Editing a nanobody against a DUF1758 domain-containing protein from Trichonephila clavata

An arginine near the end of a helix marked this site on the DUF1758 domain-containing protein of Trichonephila clavata. Around it lay hydrophobic side chains, a proline-containing loop and a second helix bearing aspartates.

Target sequence: MNAVKQRRTAIRGAFTKSANNLEDLLSSELSDVKFDEIEVTLEQLSVKFKQLKECDDQVHDLLQQEKCSQDIYEKEYLSYEKYEDRFIALKTKVNRITKPLSNEDGSSKNTQFTESVPHLKLPEIELRKFDGNPKE

Starting nanobody: QVQLVETGGGLVQPGGSLKLSCAASGSSSGSVRVGWYRQAPGKQRELVATMVFRRIIDSEDSVKGRFTISRDNAKNTVYLQMNSLKPEDTAVYYCNALYLKNLDDDYWGQGTQVTVSS

Predicted starting complex, target first:
């Protein structure tokens, strides 16, 4: 347990440093930033996130072996979720920059209603799952 | 409030050249991605070329080697140099911009007509 948590603490520090660096690049003036720096920094962040996921899986397995209380499980999950949420947010911002709009999505900011979800689903009376759903 | 205005369209013979311009007004400093799209009658709008920061990151295969995107940040203007024009290049050409201050919304110009015909 302690050895895995020590390694995780080091990787969390490296993740945070890489995430801060990426945020700094995204806030920089266009003349000061190269496209390759953003891509490389996101790749480095992705590697650190993958390593964190491996550590948190090991911590989860050890907590099950120790039969820890639900409160301890929830605390560990919430700690991991914070890093996952930050990674997703940064990756999404970079993808908005680096991915040109698709041919159909050129005006997509107002076209979420034109997603094929209602047109592709079979007729259903069930209320939409979006009520209380945090999905975009 | 950013407004994009395309100019430089018109009628041209096959094999000819045109240079499209997209001038930004309002607050265009800091646009992180710019691009050109086109829509021919009865067809879906398609990507022509895009640039992130000062680097070209994509261009449509049918225009590769013939069309070149560029930008002049001092003039807040994006260009599309179109060479060796063909009748199938006939379309309305739109410029597009994305700004770091508003990554949720793209800005679009009104379009400029390009017609390649004898």
């Amino acid at each position: 347990m302690n050895a895995v948590k020590q390694r995780r603490t080091a990787i969390r520090g490296a993740f945070t440093k890489s995430a801060n660096n990426l945020e700094d690049l995204l806030s920089s003036e266009l003349s000061d930033v190269k496209f390759d720096e953003i891509e490389v920094t996101l790749e480095q962040l992705s590697v650190k996130f993958k390593q964190l996921k491996e550590c948190d899986d090991q911590v989860h397995d050890l907590l099950q072996q120790e039969k820890c209380s639900q409160d301890i499980y929830e605390k560990e999950y919430l700690s991991y979720e914070k890093y996952e949420d930050r990674f997703i947010a940064l990756k999404t911002k970079v993808n908005r920059i680096t991915k040109p709009l698709s041919n159909e999505d050129g005006s997509s900011k107002n076209t979420q209603f034109t997603e094929s979800v209602p047109h592709l689903k079979l007729p259903e009376i069930e209320l939409r799952k979006f009520d209380g759903n945090p999905k975009e | 409030q950013v407004q994009l205005v395309e100019t430089g369209g018109g009628l041209v013979q096959p094999g000819g050249s045109l240079k499209l311009s997209c001038a930004a007004s309002g607050s265009s400093s800091g646009s992180v991605r710019v691009g050109w799209y086109r829509q021919a009658p009865g067809k879906q709008r398609e990507l022509v070329a895009t640039m992130v920061f000062r680097r070209i990151i994509d261009s449509e295969d049918s225009v590769k080697g013939r069309f070149t995107i560029s930008r002049d940040n001092a003039k807040n203007t994006v260009y599309l140099q179109m060479n060796s024009l063909k009748p199938e290049d006939t379309a309305v050409y739109y410029c597009n911009a994305l700004y770091l201050k508003n990554l949720d919304d793209d800005y679009w110009g009104q379009g400029t007509q390009v017609t390649v015909s004898s």

All structures and effects here were computed rather than measured, with variants judged by comparing their predicted interfaces. Target residues are labelled as such, and all others belong to the binder.

At the start, CDR1 placed Val32 against target Leu30 and Ile97, while Arg33 hydrogen-bonded to the backbone of target Arg96 and Lys99. In CDR2, Val52 rested on target Phe35 and Ile97, and Arg55 formed a salt bridge with target Asp36. Asp106 in CDR3 paired with target Arg96, and framework residues Tyr37, Leu47 and Trp108 covered the target's Pro100–Leu101 stretch.

1. V52F+R55D scored below the starting design. The model could not place it reliably, so the new contacts were unknown. Phenylalanine may have crowded valine's spot on target Phe35 and Ile97, and aspartate would have turned attraction to target Asp36 into repulsion.

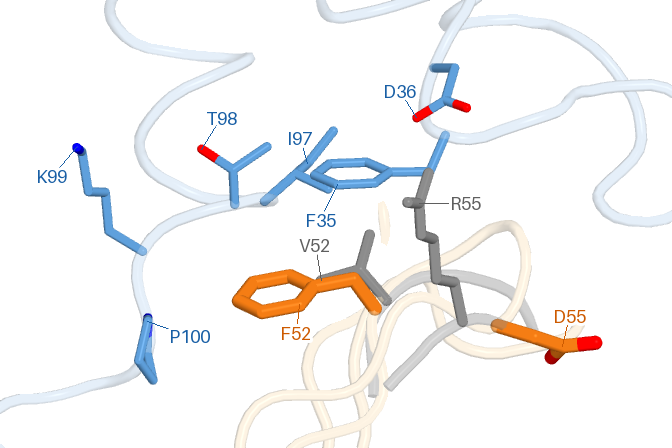
V52F+R55D laid onto the earlier pose near target Phe35, Asp36 and Ile97, with old side chains gray, new ones orange and target residues blue. Throughout, dashed lines are the polar contacts of just the one model drawn; the text follows the consensus of the predictions, so the two can differ.

2. S31I+L103V was much less likely to bind, by the model, and gave no dependable pose. Ser31 in CDR1 had only grazed target Leu30, whereas Leu103 in CDR3 had lain against target Lys93 and made a backbone hydrogen bond to target Arg96. The shorter, beta-branched valine may have disturbed that fit.

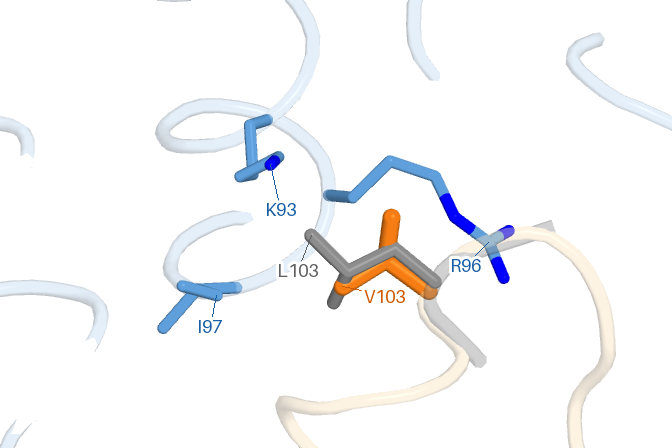
L103V beside target Lys93, Arg96 and Ile97.

3. With V32A+F53V, the modelled interaction got stronger, and this became the working design. Ala32 kept target Leu30 but released target Ile97. In CDR2, Val53 also kept target Leu30, trading target Val33 and Ile38 for target Ser31 and Asp32. Smaller side chains perhaps let both loops settle more comfortably.

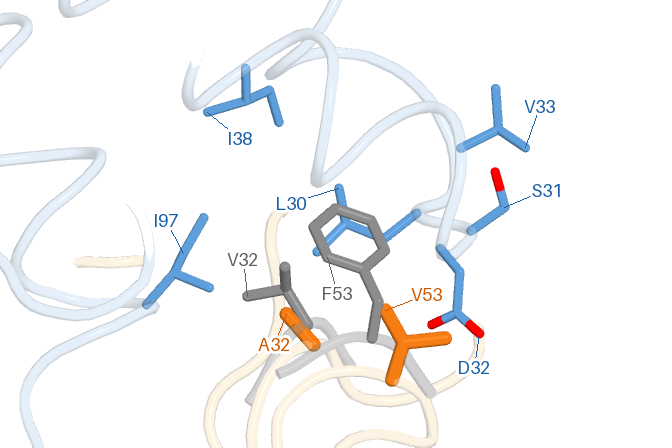
V32A+F53V among target Leu30, Ser31, Asp32 and Ile97.

4. R54S+D105R scored above the working design and was carried forward. Arg54 had by then only brushed target Asp32, but in a shifted pose Ser54 hydrogen-bonded to it through both backbone and side chain. A small hydroxyl suits a nearby carboxylate, which may explain the gain, though the edits were not separated. Position 105 in CDR3 stayed marginal to target Arg96.

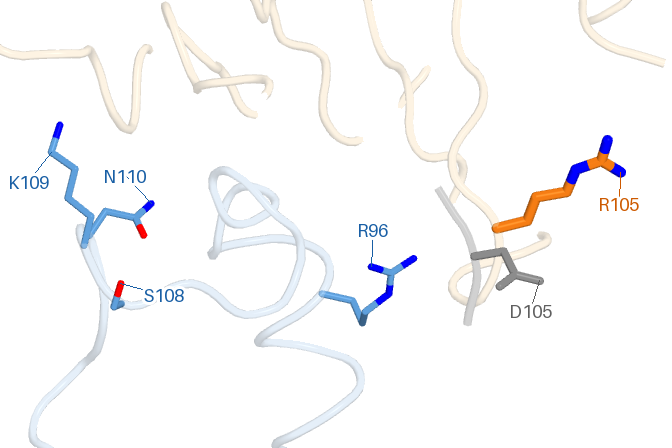
D105R near target Arg96 and Lys109.

5. S31P+V34A+I56V was more likely to bind, by the model, and all three edits were kept. None of these CDR1 and CDR2 positions touched the target consistently, before or after. The pose moved and Ala32 reached target Ile97, suggesting an indirect effect through loop shape.

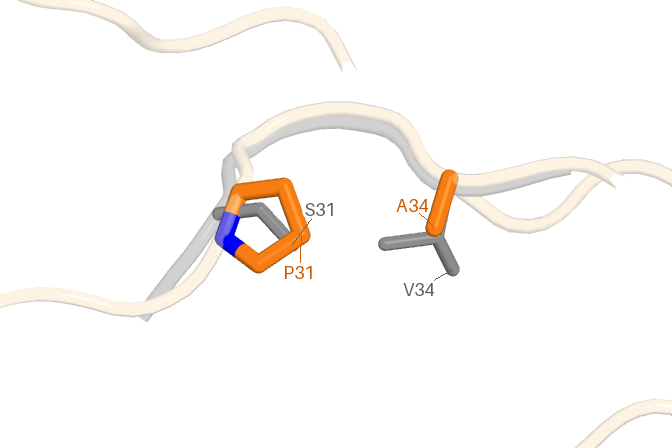
S31P+V34A, with no target residue close enough to draw.

6. T50F+I57M+N96Y scored far below the working design. Tyr96 in CDR3 gained packing on target Leu101, but Phe50 in CDR2 lost threonine's close fit to target Pro100, and Met57 made no lasting contact. Leu47 also left that proline and Val52 left target Ile97, so the aromatic rings may have wedged the surfaces apart.

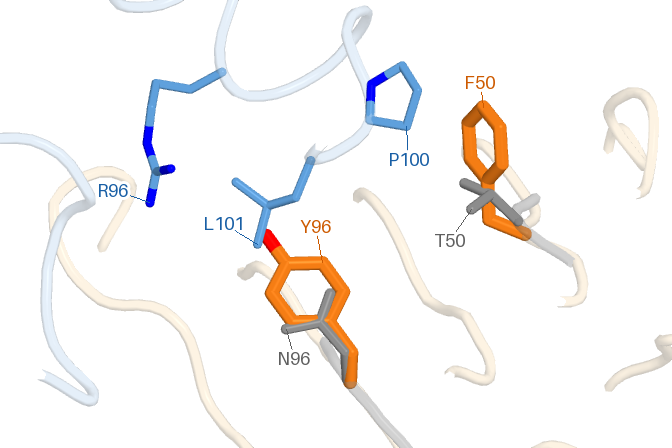
T50F+N96Y near target Pro100 and Leu101, with the old binder laid onto the new pose.

7. V52S+S54H weakened the modelled interaction. Ser52 still met target Phe35 but no longer target Ile97, and His54 gave up both hydrogen bonds to target Asp32. Either loss could have outweighed the packing that Arg55 and Leu100 gained.

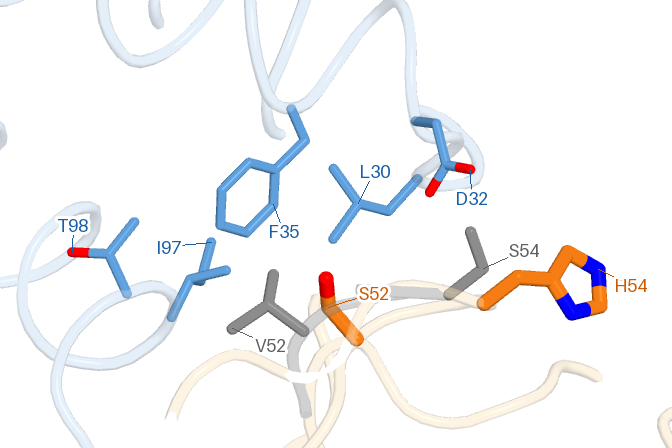
V52S+S54H beside target Asp32, Phe35 and Ile97.

8. L100R+L103I made binding much less likely, by the model. Leu100 in CDR3 had nestled against target Leu26 and Leu30, whereas arginine hydrogen-bonded to the backbone of target Ser27 and Ser28. Ile103 retained leucine's contacts. The new polar bonds were possibly a poor exchange for hydrophobic packing.

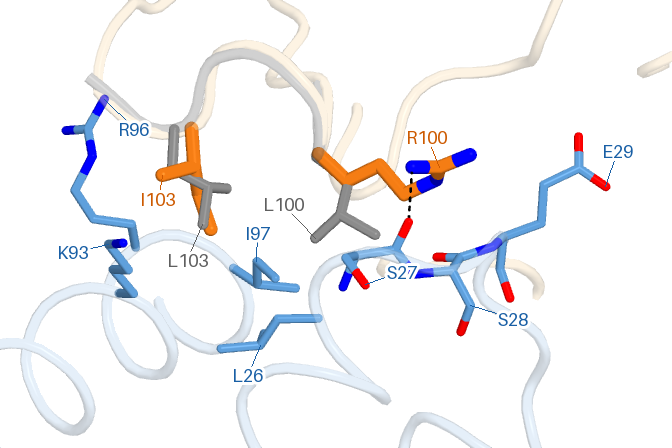
L100R+L103I near target Leu26, Ser27, Ser28 and Lys93, with the old binder laid onto the new pose.

9. S54L+R55P+L100Y scored far below the working design, and its pose was uncertain. Leucine lacked serine's hydroxyl for target Asp32, proline could not pair with target Asp36, and tyrosine may have been too bulky beside target Leu26 and Leu30.

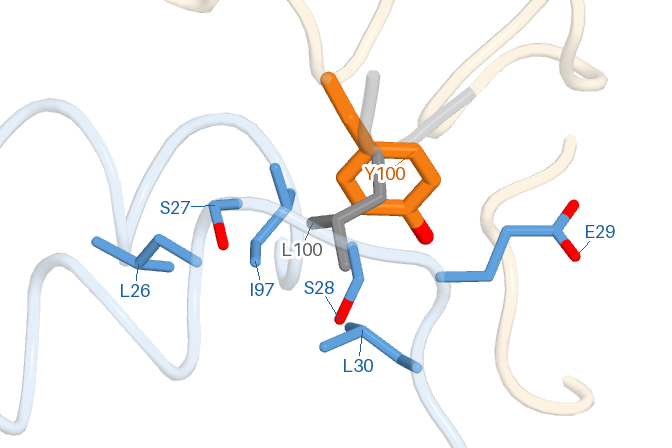
L100Y beside target Leu26 and Leu30.

10. With G30P+I57T+D58Y, the modelled interaction got stronger, giving a new working design. Ile57 and Asp58 had skimmed target Pro100, and none of the new residues held a consistent contact. The contacts did not explain the gain, although proline may have stiffened CDR1.

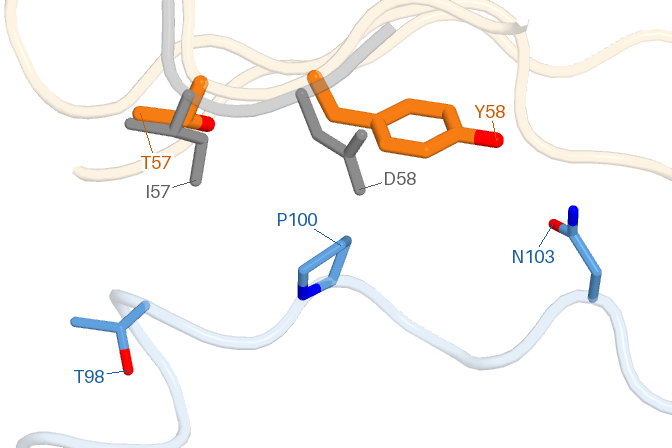
I57T+D58Y near target Thr98, Pro100 and Asn103.

11. V52G+R55A was far less likely to bind, by the model. No trustworthy pose emerged, plausibly because the edits removed both the side chain spanning target Phe35 and Ile97 and the charge that now paired with target Asp32 as well as target Asp36.

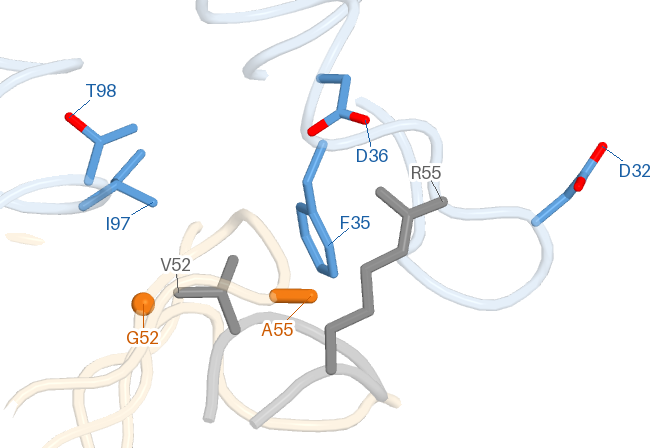
V52G+R55A beside target Asp32, Phe35, Asp36 and Ile97.

12. V52A+N96R scored far below the working design and could not be placed with confidence. Alanine offered less surface to target Phe35 and Ile97. Arginine introduced a long, charged side chain where Asn96 had lightly touched target Leu101, probably an awkward match.

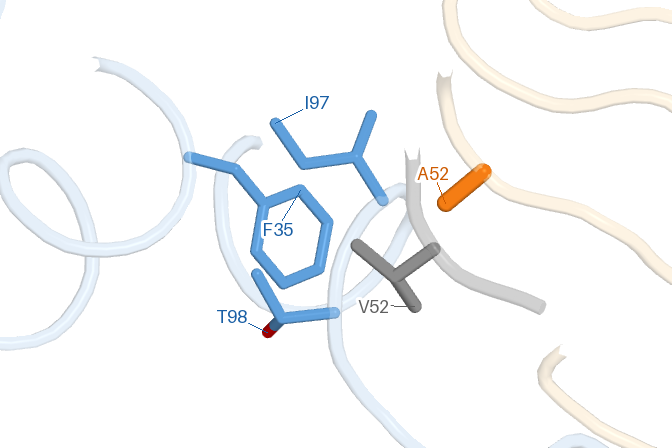
V52A beside target Phe35, Ile97 and Thr98.

13. A32L+L100V+L103I left the modelled interaction much weaker. Leu32 added target Leu30 and Ile103 kept its partners, but Val100 fell short of packing on target Leu26 and Leu30. The pose shifted and Arg33 lost its bond to target Ile97, perhaps because bulk had moved from CDR3 to CDR1.

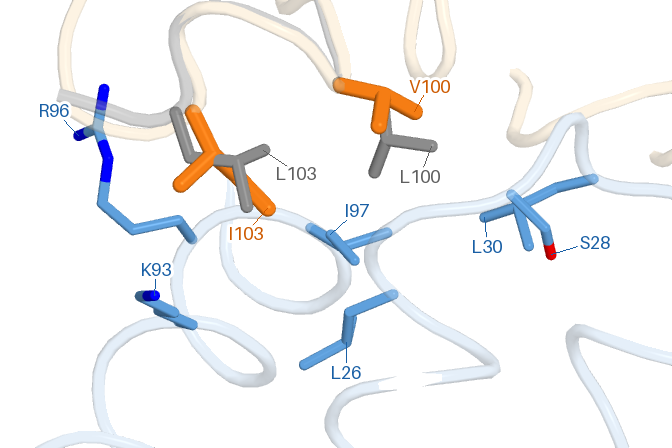
L100V+L103I near target Leu26, Leu30 and Lys93, with the old binder laid onto the new pose.

14. A32V+R33K+D106S scored far below the working design. Val32 added target Leu30 and Lys33 still reached the target backbone, but Ser106 lost the salt bridge to target Arg96 and the packing on target Leu101. Tyr37, Leu47 and Thr50 also lost contacts, suggesting a looser hold on the target's Pro100–Leu101 stretch.

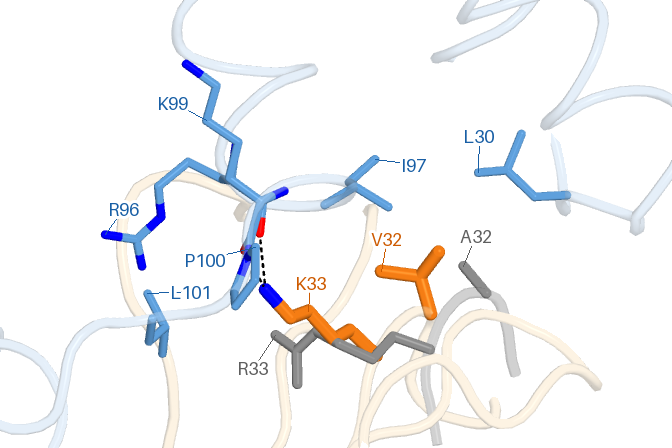
A32V+R33K among target Leu30, Arg96, Ile97 and Lys99.

15. R33L+T50I+N96I was much less likely to bind, by the model. Leu33 lay on target Ile97 and Pro100, but its side chain could not replace arginine's hydrogen bonds, a probable cost. In the altered pose, Ile50 only grazed target Pro100, Ile96 found no regular partner, and Tyr37 lost its bond to target Leu101.

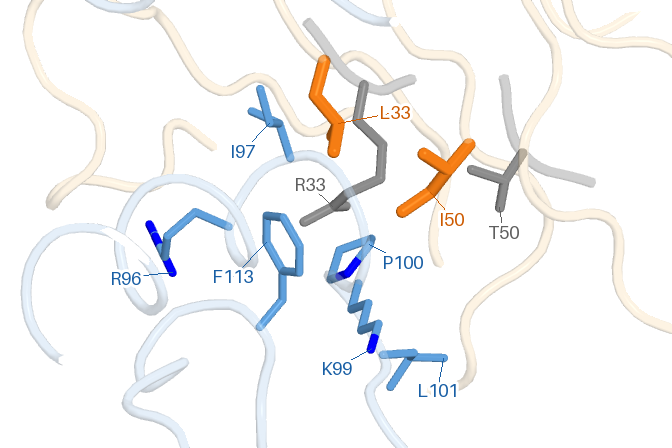
R33L+T50I beside target Arg96, Ile97 and Pro100.

16. With R33D+D104W+D106S, the modelled interaction got far weaker, and no reliable pose remained. Aspartate could not donate arginine's hydrogen bonds to the backbone of target Arg96 and Ile97, and Ser106 could not form a salt bridge. Asp104 had been peripheral, leaving tryptophan's part unclear.

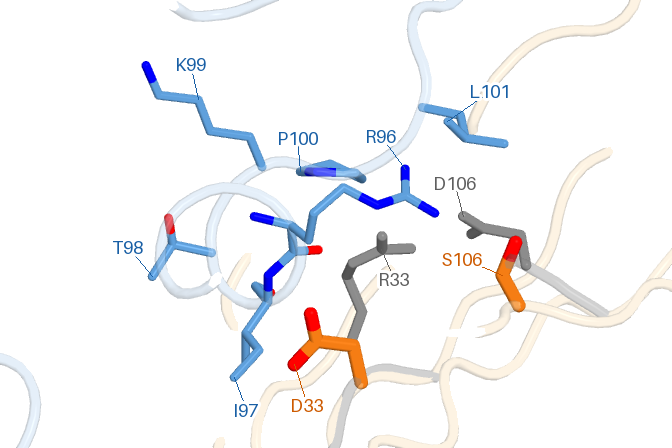
R33D+D106S laid onto the earlier pose near target Arg96, Ile97 and Leu101.

17. V53P+R55S+T57L scored far below the working design. Pro53 left target Leu30, Ser31 and Asp32, Ser55 lost both salt bridges, and Ser54 lost its backbone bond as the pose moved. New packing between Leu57 and target Thr98 apparently could not compensate.

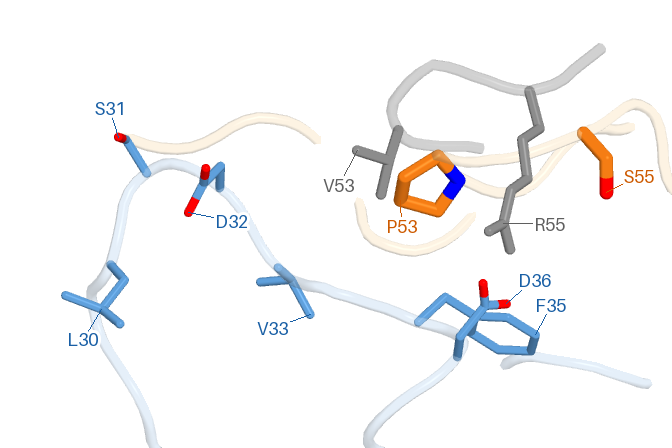
V53P+R55S among target Leu30, Asp32, Phe35 and Asp36.

18. A32V+V53G+S54T made binding far less likely, by the model. Val32 and Thr54 preserved their predecessors' contacts, but Gly53 scarcely reached target Leu30 and Asp32. The pose shifted and Arg55 parted from that aspartate, suggesting that Val53 had helped seat CDR2.

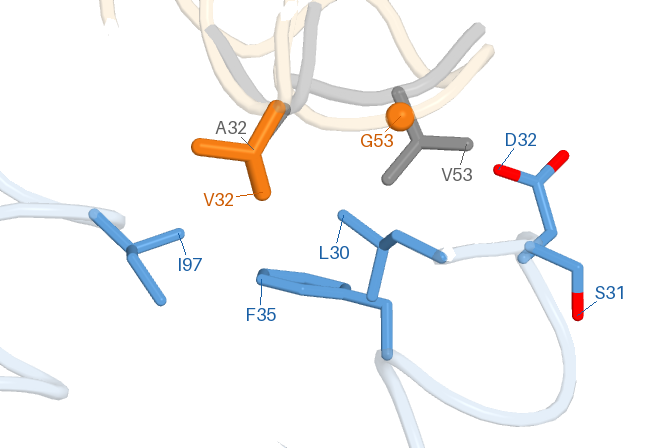
A32V+V53G near target Leu30, Asp32 and Ile97.

The best design was variant 10, which scored far above the start and had a confidently predicted interface. It carried G30P+S31P+V32A+V34A+F53V+R54S+I56V+I57T+D58Y+D105R.

Final sequence: QVQLVETGGGLVQPGGSLKLSCAASGSSSPPARAGWYRQAPGKQRELVATMVVSRVTYSEDSVKGRFTISRDNAKNTVYLQMNSLKPEDTAVYYCNALYLKNLDRDYWGQGTQVTVSS

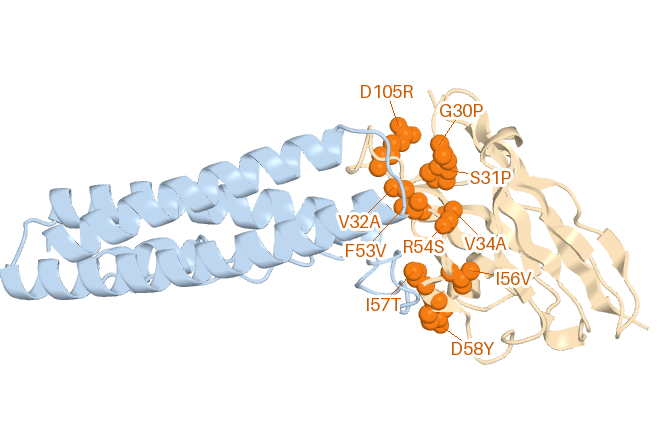
The final complex, with the target pale blue, the binder pale orange and side chains that differ from the start as orange spheres.

Because edits always came in groups, the preferences at single positions are inferences. The predictions favored moderately sized aliphatic residues over the hydrophobic patch: Val52 on target Phe35 and Ile97, Val53 and Leu100 around target Leu30, and Leu103 on target Lys93 and Ile97, with a small Ala32 alongside. They also favored specific polar partners: Ser54 and Arg55 for the target's Asp32 and Asp36 region, Arg33 for the backbone at the helix end, and Asp106 for target Arg96. Tyr37, Leu47, Thr50 and Trp108 completed the interface along target Pro100 and Leu101.

The predictions argued against removing those charges, replacing Val52 or either of those CDR3 leucines, putting proline or glycine at position 53, and enlarging positions 50 and 96. The favored variants kept the central contacts and either trimmed nearby side chains or altered loop residues outside the interface.